# Fitting a nanobody to the helices of YfcL

A glycine, the only residue without a side chain, lies partway along a helix of the YfcL protein from Catenovulum, leaving a dip among bulkier neighbours. YfcL, possibly just one domain of it, is the target here, and the binder is a 126-residue nanobody.

Target sequence: MQQAQEFLDEIENKLDALVANADEDTLFTSGYLRGHIMLAAGYLENDNKMTIDNIISATNDSLEKAIAAGELSDEDQVLVKSLWASLL

Starting nanobody: QVQLVESGGGLVQPGGSLRLSCAASGSLFSYLSNGWYRQAPGKQRELVAHILSNGITYYADSVKGRFTISRDNAKNTVYLQMNSLKPEDTAVYYCNEDGGFYPSPGRTIIGLDLSWGQGTQVTVSS

In silico complex, binder last:
């Protein structure tokens, strides 16, 4: 729990630093990714299963479902995946 | 299992003001973002205002300059201050909680949102 919370805090700090002078693509991709991460973490916390590994796994699953549902253009998929990798 | 409770609606004359409140449960409130949506009879639900966990806001053109969204992390509450109300603002107002998104032209992404509450009615009529 404490380690997972520190992981989330670091992610928020990194994402906040990106938006300070961000263009629209960076604002969109950071917000989109933030949403997937934080909701995944919220469900895990509710089940008392919030660990760093579970957050990463649940976020990956959530992104894959959204991409399969056609939510992102090919370009946006690349941007989101690249940003996610940079946070890990 | 986030629960959202909207309040503050009512009947008001044109030009009047109302402040809507949305109380959220959950320990991740300060990391999540919120939106206010409205739905008039026979119309689709539309986004009115959105606020990210870092304070960045978005407003629909129809409400810019009249409505202000804000958050109070200590109370787990989000607010919508509605000024200069018009009859066309009449609707049921719903709040949501989501992981975040930045509304962008050409990107019709609905946030990863939780279930909607029952809403609060706002009626602007003389």
């Amino acid at each position: 729990m404490q380690q997972a919370q520190e992981f989330l805090d670091e992610i928020e700090n990194k994402l906040d630093a990106l938006v300070a002078n961000a263009d629209e693509d960076t604002l969109f991709t950071s917000g989109y990714l933030r949403g997937h991460i934080m909701l995944a973490a919220g469900y895990l916390e509710n089940d008392n299963k919030m660990t760093i590994d579970n957050i990463i796994s649940a976020t990956n699953d959530s992104l894959e479902k959204a991409i399969a549902a056609g939510e992102l253009s090919d370009e946006d998929q690349v941007l989101v995946k690249s940003l996610w990798a940079s946070l890990l | 299992q986030v629960q959202l409770v909207e309040s503050g609606g009512g009947l008001v004359q044109p030009g009047g003001s109302l402040r809507l409140s949305c109380a959220a449960s959950g320990s991740l409130f300060s990391y999540l973002s919120n939106g206010w949506y409205r739905q008039a009879p026979g119309k689709q639900r539309e986004l009115v205002a959105h606020i990210l966990s870092n304070g960045i806001t978005y407003y629909a053109d129809s409400v810019k300059g009249r409505f202000t969204i804000s958050r109070d992390n200590a109370k787990n509450t989000v607010y919508l201050q509605m000024n200069s109300l018009k009859p066309e603002d009449t609707a049921v107002y719903y709040c949501n909680e989501d992981g975040g998104f930045y509304p962008s032209p050409g990107r019709t992404i609905i946030g990863l949102d939780l279930s909607w509450g029952q809403g609060t009615q706002v009626t602007v009529s003389s």

That glycine is the target's Gly35. Numbering runs sequentially along each chain, not by an antibody scheme. Nothing here is measured: the structures are computed, and each change in binding reflects how a structure prediction model rates the interface.

Each variant is built on, and compared with, the best design so far, called the incumbent. Edits are always to the binder, in its loops CDR1, CDR2 and CDR3.

## CDR3 and its neighbouring loops

Q: What do Gly100→Ser, Leu112→Gly and Asp113→Tyr, all in CDR3, do to the starting design?

A: Predicted binding is weaker, and the start remains the incumbent. The model cannot place either design on the target with confidence, so contacts offer no explanation.

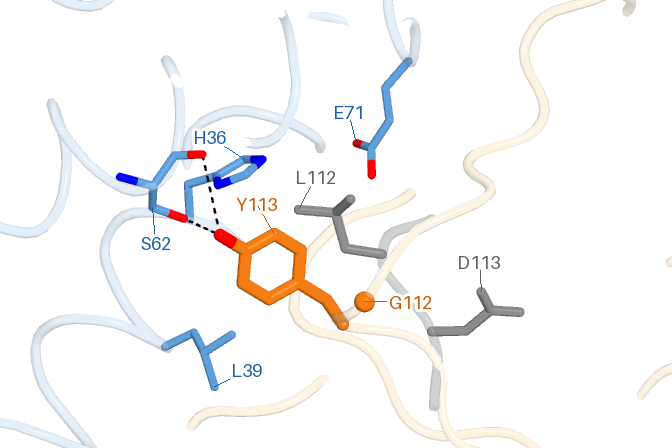
Leu112→Gly and Asp113→Tyr near target His36, Leu39, Ser62 and Glu71, with the old binder laid onto the new pose (old side chains gray, new ones orange, target residues blue). Dashes in these pictures mark polar contacts in a single prediction; the discussion ignores those that don't recur across predictions.

Q: What about Ser53→Gln in CDR2, with Gly100→Leu and Tyr102→Gln in CDR3?

A: Computed binding goes down, and the edits are dropped. Both placements are again too uncertain to interpret.

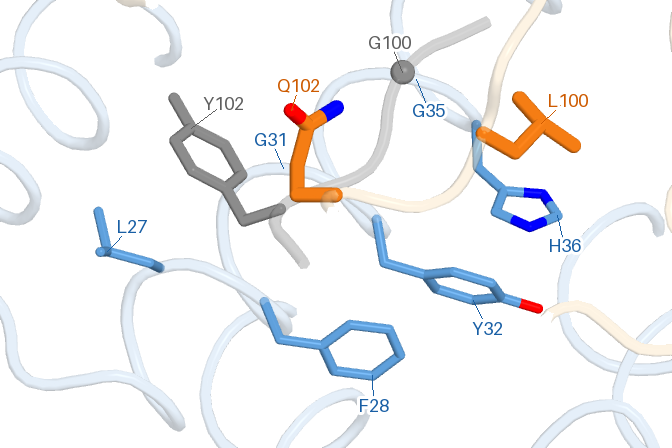
Gly100→Leu and Tyr102→Gln near target Leu27, Phe28, Tyr32 and Gly35, with the old binder laid onto the new pose.

Q: How do Ser27→Tyr and Leu32→Phe in CDR1 fare alongside Gly99→Ser and Phe101→Glu in CDR3?

A: This variant is less likely to bind, by the model, so the start stays. Without a reliable arrangement of the chains, no edit can be singled out.

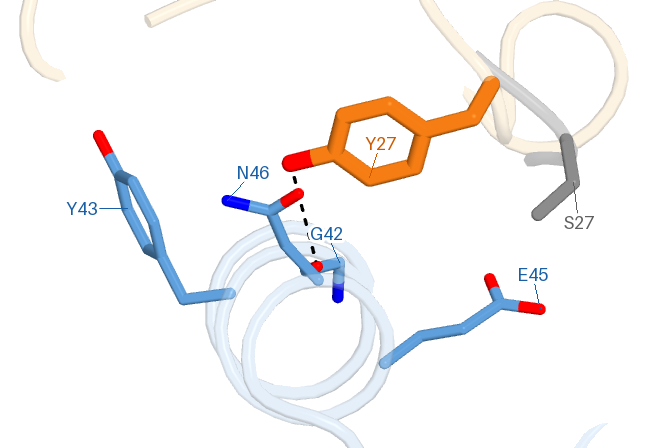
Ser27→Tyr near target Gly42, Tyr43, Glu45 and Asn46.

Q: What follows from Gly99→Ala and Ile110→Pro in CDR3?

A: Predicted binding is stronger, and this becomes the incumbent. The binder now has a definite position, with Ala99 against target Gly35 and Leu39, and Pro110 against target Tyr32. A methyl group plausibly suits the shallow dip at Gly35. Both edits also restrict the backbone and may steady the loop, so their shares cannot be separated.

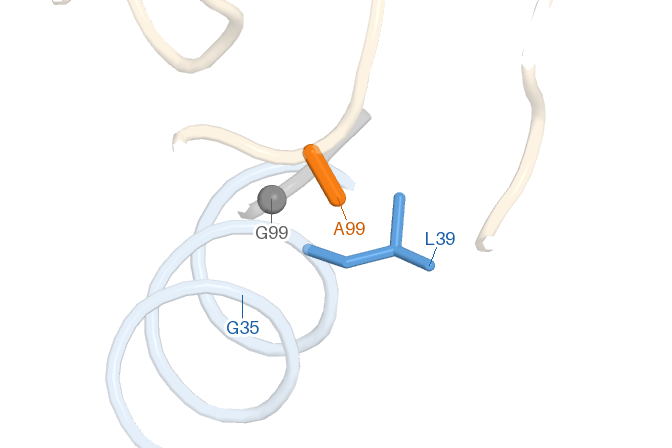
Gly99→Ala beside target Gly35 and Leu39.

## The face of the Gly35 helix

Q: What happens with Tyr31→Met in CDR1 and Ile109→Val in CDR3?

A: Computed binding falls sharply, and neither edit is kept. The incumbent's Tyr31 lies across target Met38, Ala41, Gly42 and Glu45, hydrogen-bonding to the last, while Ile109 meets target Phe28, Gly31 and Tyr32. The variant cannot be placed reliably. A flexible methionine may cover that patch less well than a flat ring, though the valine clouds the comparison.

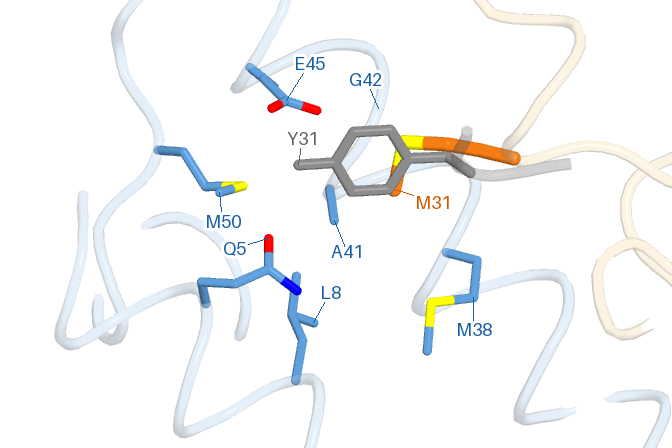
Tyr31→Met near target Met38, Ala41, Gly42 and Glu45.

Q: How does CDR3 take Phe101→Tyr and Ser104→Gly?

A: The pair is predicted to be very harmful and is discarded. Phe101 rests on target Gly31, and Ser104 touches target Leu27 and hydrogen-bonds to Glu24. With the edits, the placement becomes uncertain. The added hydroxyl may crowd the helix, or the glycine may cost a hydrogen bond and loosen the loop.

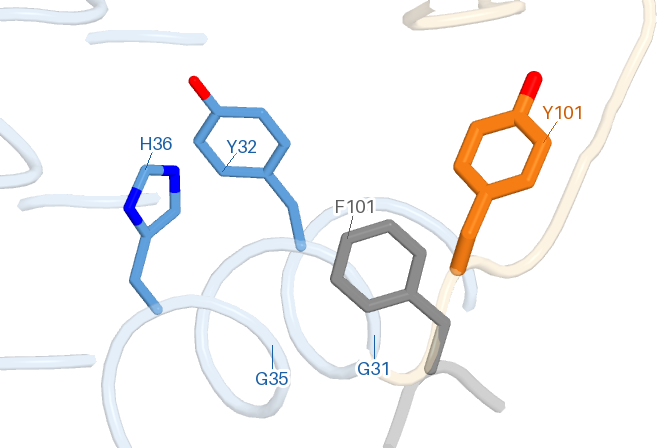
Phe101→Tyr near target Gly31, Tyr32, Gly35 and His36.

Q: Each loop gets an edit: Leu28→His, Leu52→Ile and Pro110→Phe. What results?

A: The variant is far less likely to bind, by the model, and the incumbent stands. Its Leu28 sits against target Gly42 and Tyr43, Leu52 against Arg34, and Pro110 against Tyr32. No dependable pose remains. A more polar ring at 28 or the loss of proline's rigidity could each contribute.

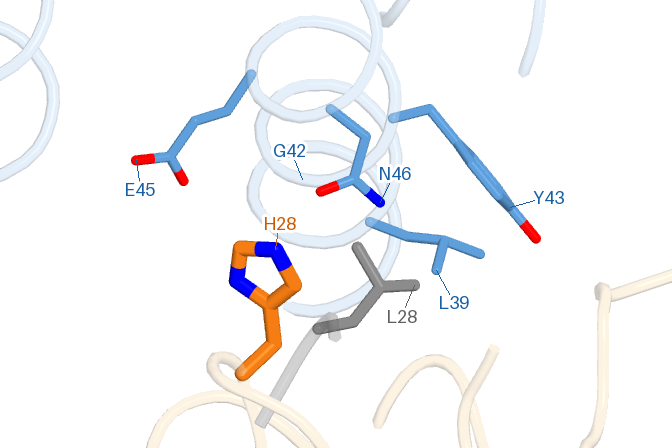
Leu28→His near target Leu39, Gly42, Tyr43 and Asn46.

Q: What is the effect of Ala99→Ser and Tyr102→Gly in CDR3?

A: Predicted binding is much weaker, so both are dropped. The model no longer settles on a placement. Glycine removes the ring that covers target Val19 and Leu27, and serine brings a hydroxyl to the nonpolar spot by Gly35 and Leu39. Either could be costly.

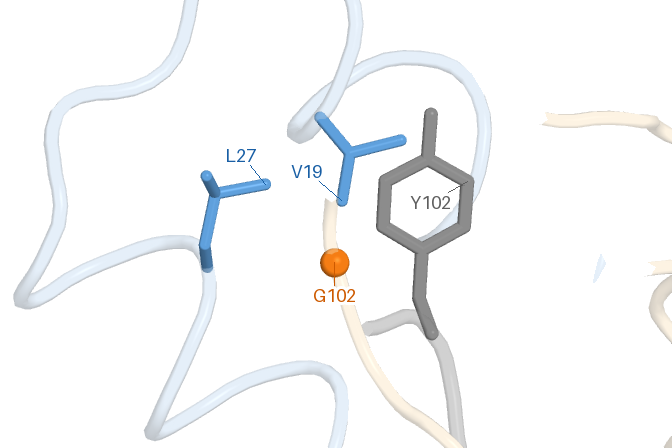
Tyr102→Gly near target Val19 and Leu27, with the variant laid onto the earlier design's pose.

## CDR2 and CDR3 across the site

Q: What does Ser53→Gly in CDR2 do alone?

A: It is predicted to be harmless but no real help, and the incumbent stays. Ser53 only grazes target Glu12 and Met38, and glycine makes no lasting contact. Binder Asn54 loses its contact with target Glu12, while binder Leu28 reaches Asn46 and Tyr31 reaches Gln5 and Leu8. These shifts seem to cancel.

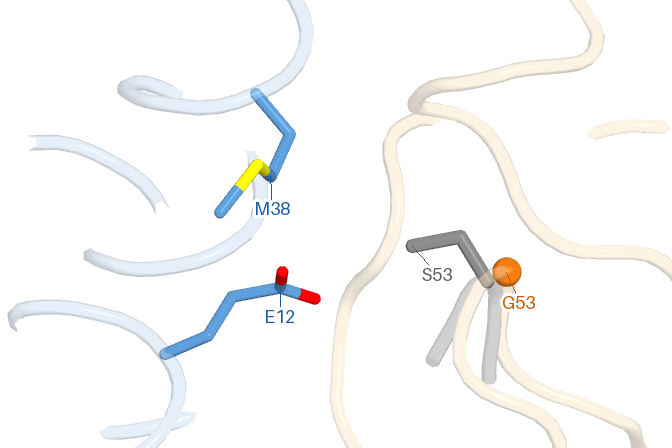
Ser53→Gly near target Glu12 and Met38.

Q: What comes of Ala99→Gly, Phe101→Tyr, Pro105→Arg and Asp113→Leu in CDR3?

A: Together they are predicted to weaken binding greatly, and none is kept. The pose becomes unreliable. The edits remove the methyl over target Gly35, enlarge the ring over Gly31 and replace a proline touching Glu24; Asp113 has no stable contact to lose. Phe101→Tyr recurs in a poor variant, though never alone.

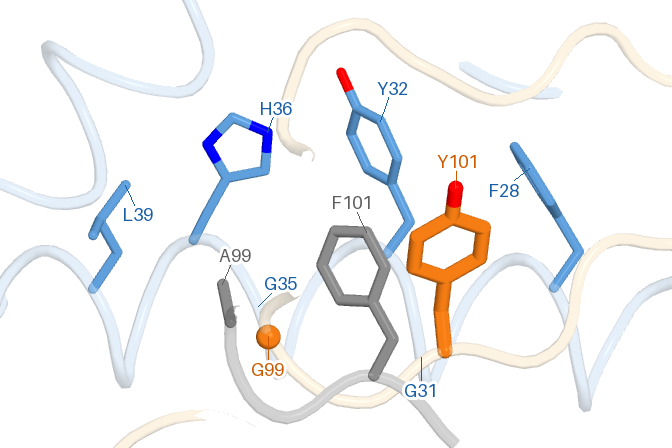
Ala99→Gly and Phe101→Tyr near target Gly31, Tyr32, Gly35 and Leu39.

Q: How do Tyr102→Met and Leu112→Ile, both in CDR3, fare?

A: Computed binding drops steeply, leaving the incumbent in place. Tyr102 covers target Val19 and Leu27, and Leu112 lies against Gly35, whereas the variant's position is uncertain. Both replacements are hydrophobic, which suggests that shape matters here as well as greasiness.

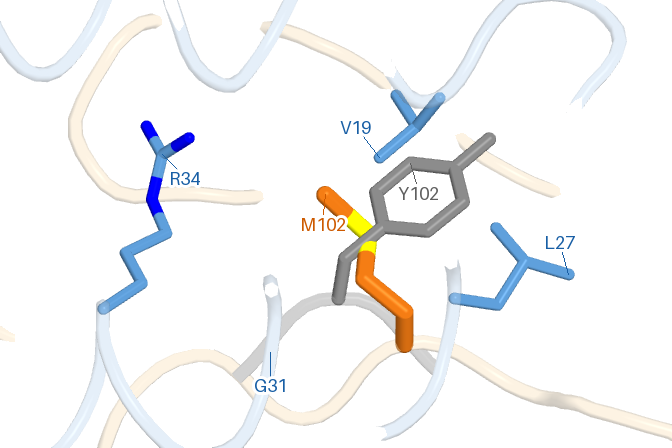
Tyr102→Met near target Val19, Leu27, Gly31 and Arg34, with the variant laid onto the earlier design's pose.

Q: What about Ser30→Arg in CDR1 with Leu52→Asn in CDR2?

A: The variant is more likely to bind, by the model, and takes over as incumbent. Ser30 has no lasting partner, but the longer arginine hydrogen-bonds to target Gln5. Asn52 keeps leucine's contact with target Arg34 and adds a hydrogen bond to Asp16, while binder Asn54 gains one to Asn13. Hydrogen-bond donors appear to suit this polar, acidic flank.

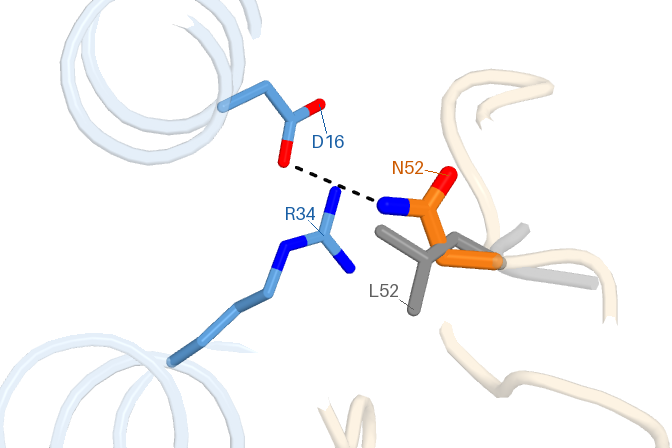
Leu52→Asn beside target Asp16 and Arg34.

Q: What do Ala99→Asn and Leu114→Arg in CDR3 bring?

A: They are predicted to be very harmful and are dropped. Asn99 retains alanine's contact and backbone hydrogen bond with target Gly35 but loses Leu39, and Arg114 gives up leucine's faint touch on that same residue. Binder Asn54 and Tyr102 lose hydrogen bonds to target Asn13 and Asp16 respectively, despite new contacts at target Leu27 and Asp25. A larger polar group at 99 may shift the binder's seating.

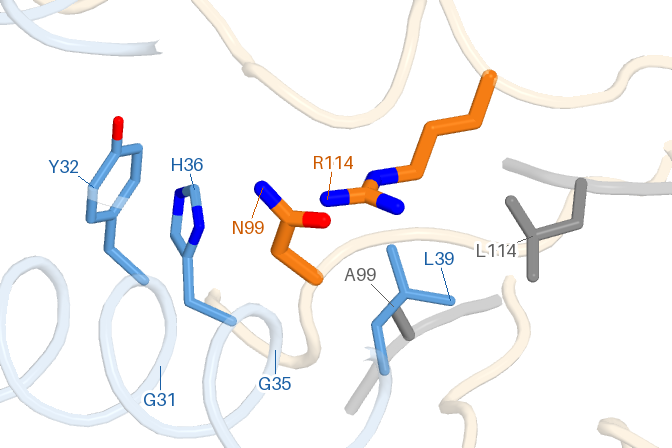
Ala99→Asn and Leu114→Arg near target Tyr32, Gly35, His36 and Leu39.

## The Gly42 patch and the outer edges

Q: How does CDR1 respond to Leu28→Tyr and Tyr31→Glu?

A: Predicted binding is far weaker, and the incumbent holds. The model loses confidence in the placement. Glutamate swaps the ring over target Met38 and Ala41 for a negative charge near Glu45, a likely repulsion. Tyrosine may also be too bulky for leucine's place by target Gly42 and Tyr43.

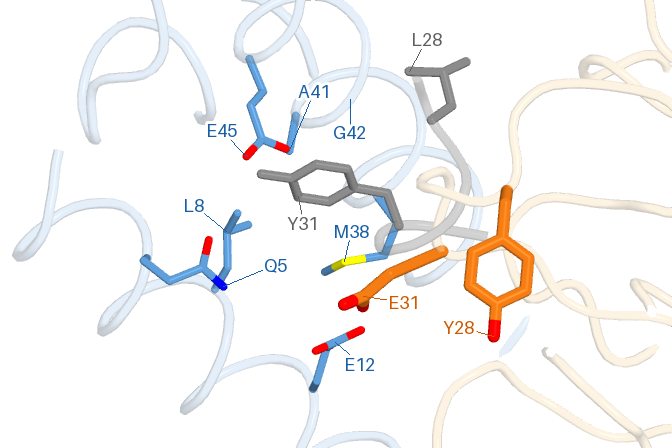
Tyr31→Glu and Leu28→Tyr near target Met38, Ala41, Gly42 and Glu45.

Q: What happens with Leu28→Trp, Asn54→Gln and Ser104→Leu, one per loop?

A: Computed binding goes down a long way, so none is carried forward. No trustworthy pose emerges. All three side chains grow: at 28 beside target Gly42 and Tyr43, at 54 where asparagine hydrogen-bonds to Asn13 and Asp16, and at 104 where serine brushes Leu27. Crowding is plausible, but its source is unresolved.

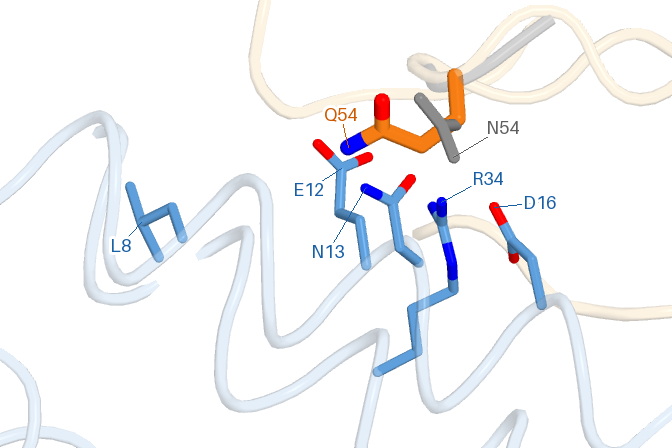
Asn54→Gln near target Glu12, Asn13 and Asp16, with the variant laid onto the earlier design's pose.

Q: What does Tyr31→Phe in CDR1 do by itself?

A: It is predicted to strengthen binding and joins the incumbent. The ring still covers target Met38, Ala41, Gly42 and Glu45, and now touches Met50 too. The hydrogen bond to Glu45 disappears with the hydroxyl, so this patch seems to value the nonpolar ring more than that bond.

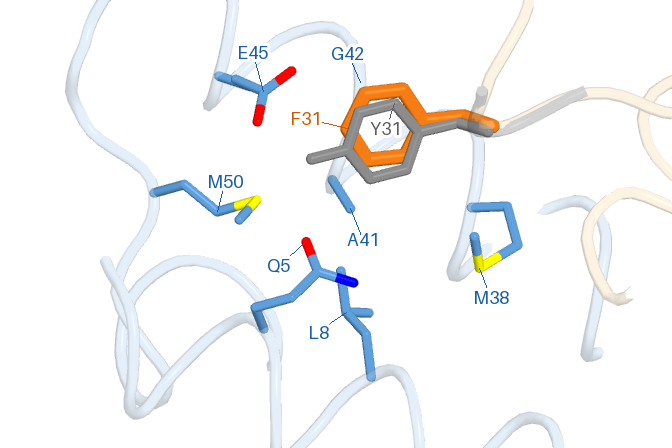
Tyr31→Phe beside target Met38, Ala41, Gly42, Glu45 and Met50.

Q: What is the effect of Asn34→His in CDR1, Asn54→Ser in CDR2, and Gly106→Ser and Ile109→Val in CDR3?

A: Computed binding goes up, and all four are kept. Ser106 adds a hydrogen bond to target Glu24 where glycine had no partner. Ser54 keeps the bond to target Asp16 and trades the one to Asn13 for a backbone bond to Glu12. Val109 holds target Phe28 and Tyr32 but loses Gly31, binder Pro110 slips off Tyr32, and position 34 stays out of contact.

The new bonds to acidic residues may outweigh those losses. Valine's acceptability here also points toward Met31 as the trouble in their earlier pairing.

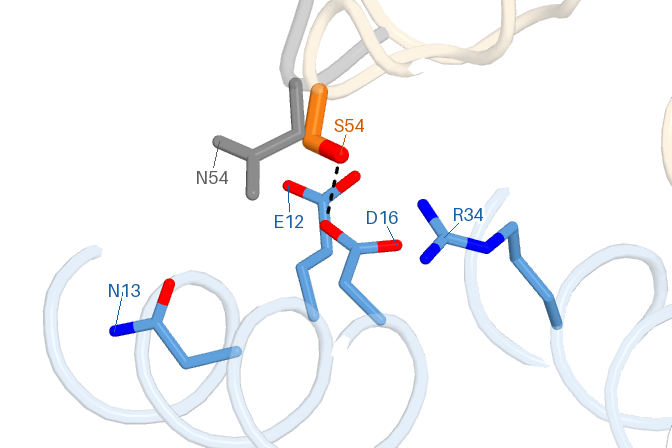
Asn54→Ser beside target Glu12, Asn13, Asp16 and Arg34.

Q: How does Phe31→Met in CDR1 fare with Ser104→Gly, Ser106→Tyr and Val109→Ile in CDR3?

A: The variant is much less likely to bind, by the model, and is set aside. Met31 reaches target Met38 and Ala41 but not Gly42 or Glu45. Tyr106 and Gly104 lose the serines' hydrogen bond and light touch at target Glu24, while Ile109 matches valine's contacts. The binder seems to loosen at both ends of the helix.

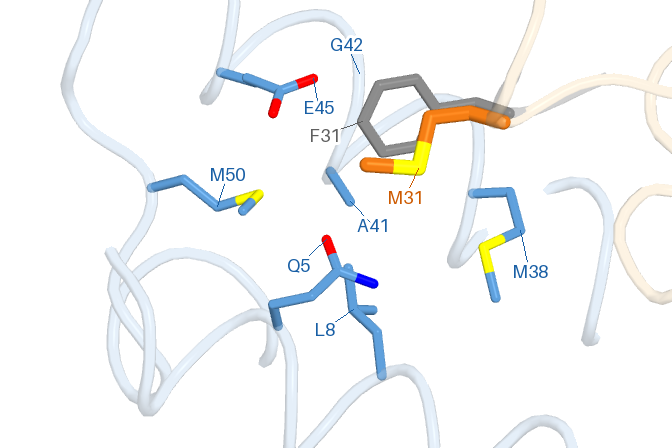
Phe31→Met near target Met38, Ala41, Gly42 and Glu45.

Q: What about Ser27→Phe in CDR1, with Pro105→Leu and Asp113→Tyr in CDR3?

A: The set is predicted to be helpful and becomes the incumbent. Phe27 exchanges serine's hydrogen bond to target Asn46 for broad contact with Gly42, Tyr43 and Asn46, and binder Leu28 gains Leu39. Leu105 extends proline's contact with target Glu24 to Leu27 and Phe28. Position 113 still has no lasting partner, so wider nonpolar coverage at 27 and 105 is the likelier cause.

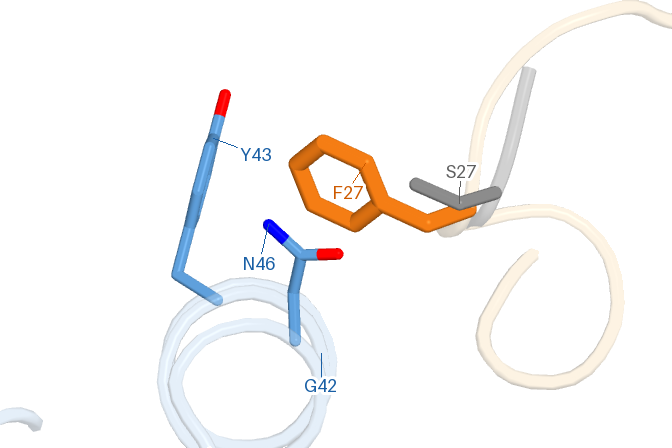
Ser27→Phe beside target Gly42, Tyr43 and Asn46.

## The whole interface

That last variant is the best overall, with a confidently modelled interface and far stronger predicted binding than the start.

Final nanobody: QVQLVESGGGLVQPGGSLRLSCAASGFLFRFLSHGWYRQAPGKQRELVAHINSSGITYYADSVKGRFTISRDNAKNTVYLQMNSLKPEDTAVYYCNEDAGFYPSLSRTVPGLYLSWGQGTQVTVSS

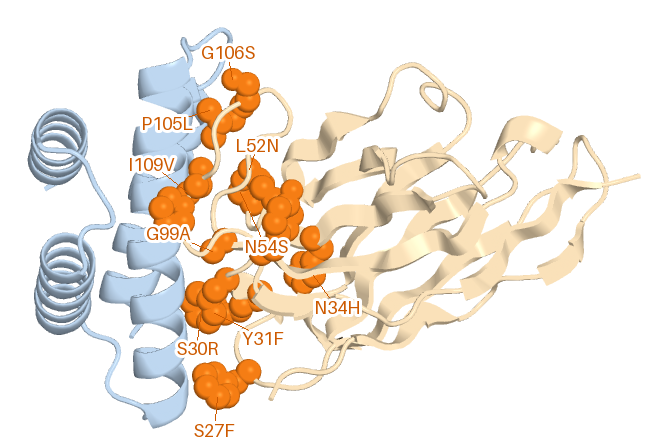
The final complex, with the target pale blue, the binder pale orange and side chains that differ from the start as orange spheres.

The predictions favor nonpolar cover along the target's glycine-rich helix. Binder Ala99 supplies a small side chain over Gly35, while Phe27, Leu28 and Phe31 surround Gly42. Toward the other end, binder Tyr102 spans target Val19, Leu27, Ser30 and Gly31 and hydrogen-bonds to Arg34. Binder Leu105, Val109 and Pro110 gather around target Phe28, the last two also touching Tyr32.

Around that core, they favor hydrogen-bond donors and positive charge. Binder Asn52 and Ser54 bond to target Asp16, Ser53 to Glu12 and Arg34, and Ser106 to Glu24. Binder Arg30 bonds to target Gln5 and forms a salt bridge with Glu45, as Arg107 does with Asp25 and Asp76.

They disfavor variants that remove the ring at binder position 31 or 102, put a ring at 28, add a hydroxyl to Phe101 or replace Ala99. These warnings come from combined edits, and the clearest isolated gain in predicted binding is phenylalanine over tyrosine at 31.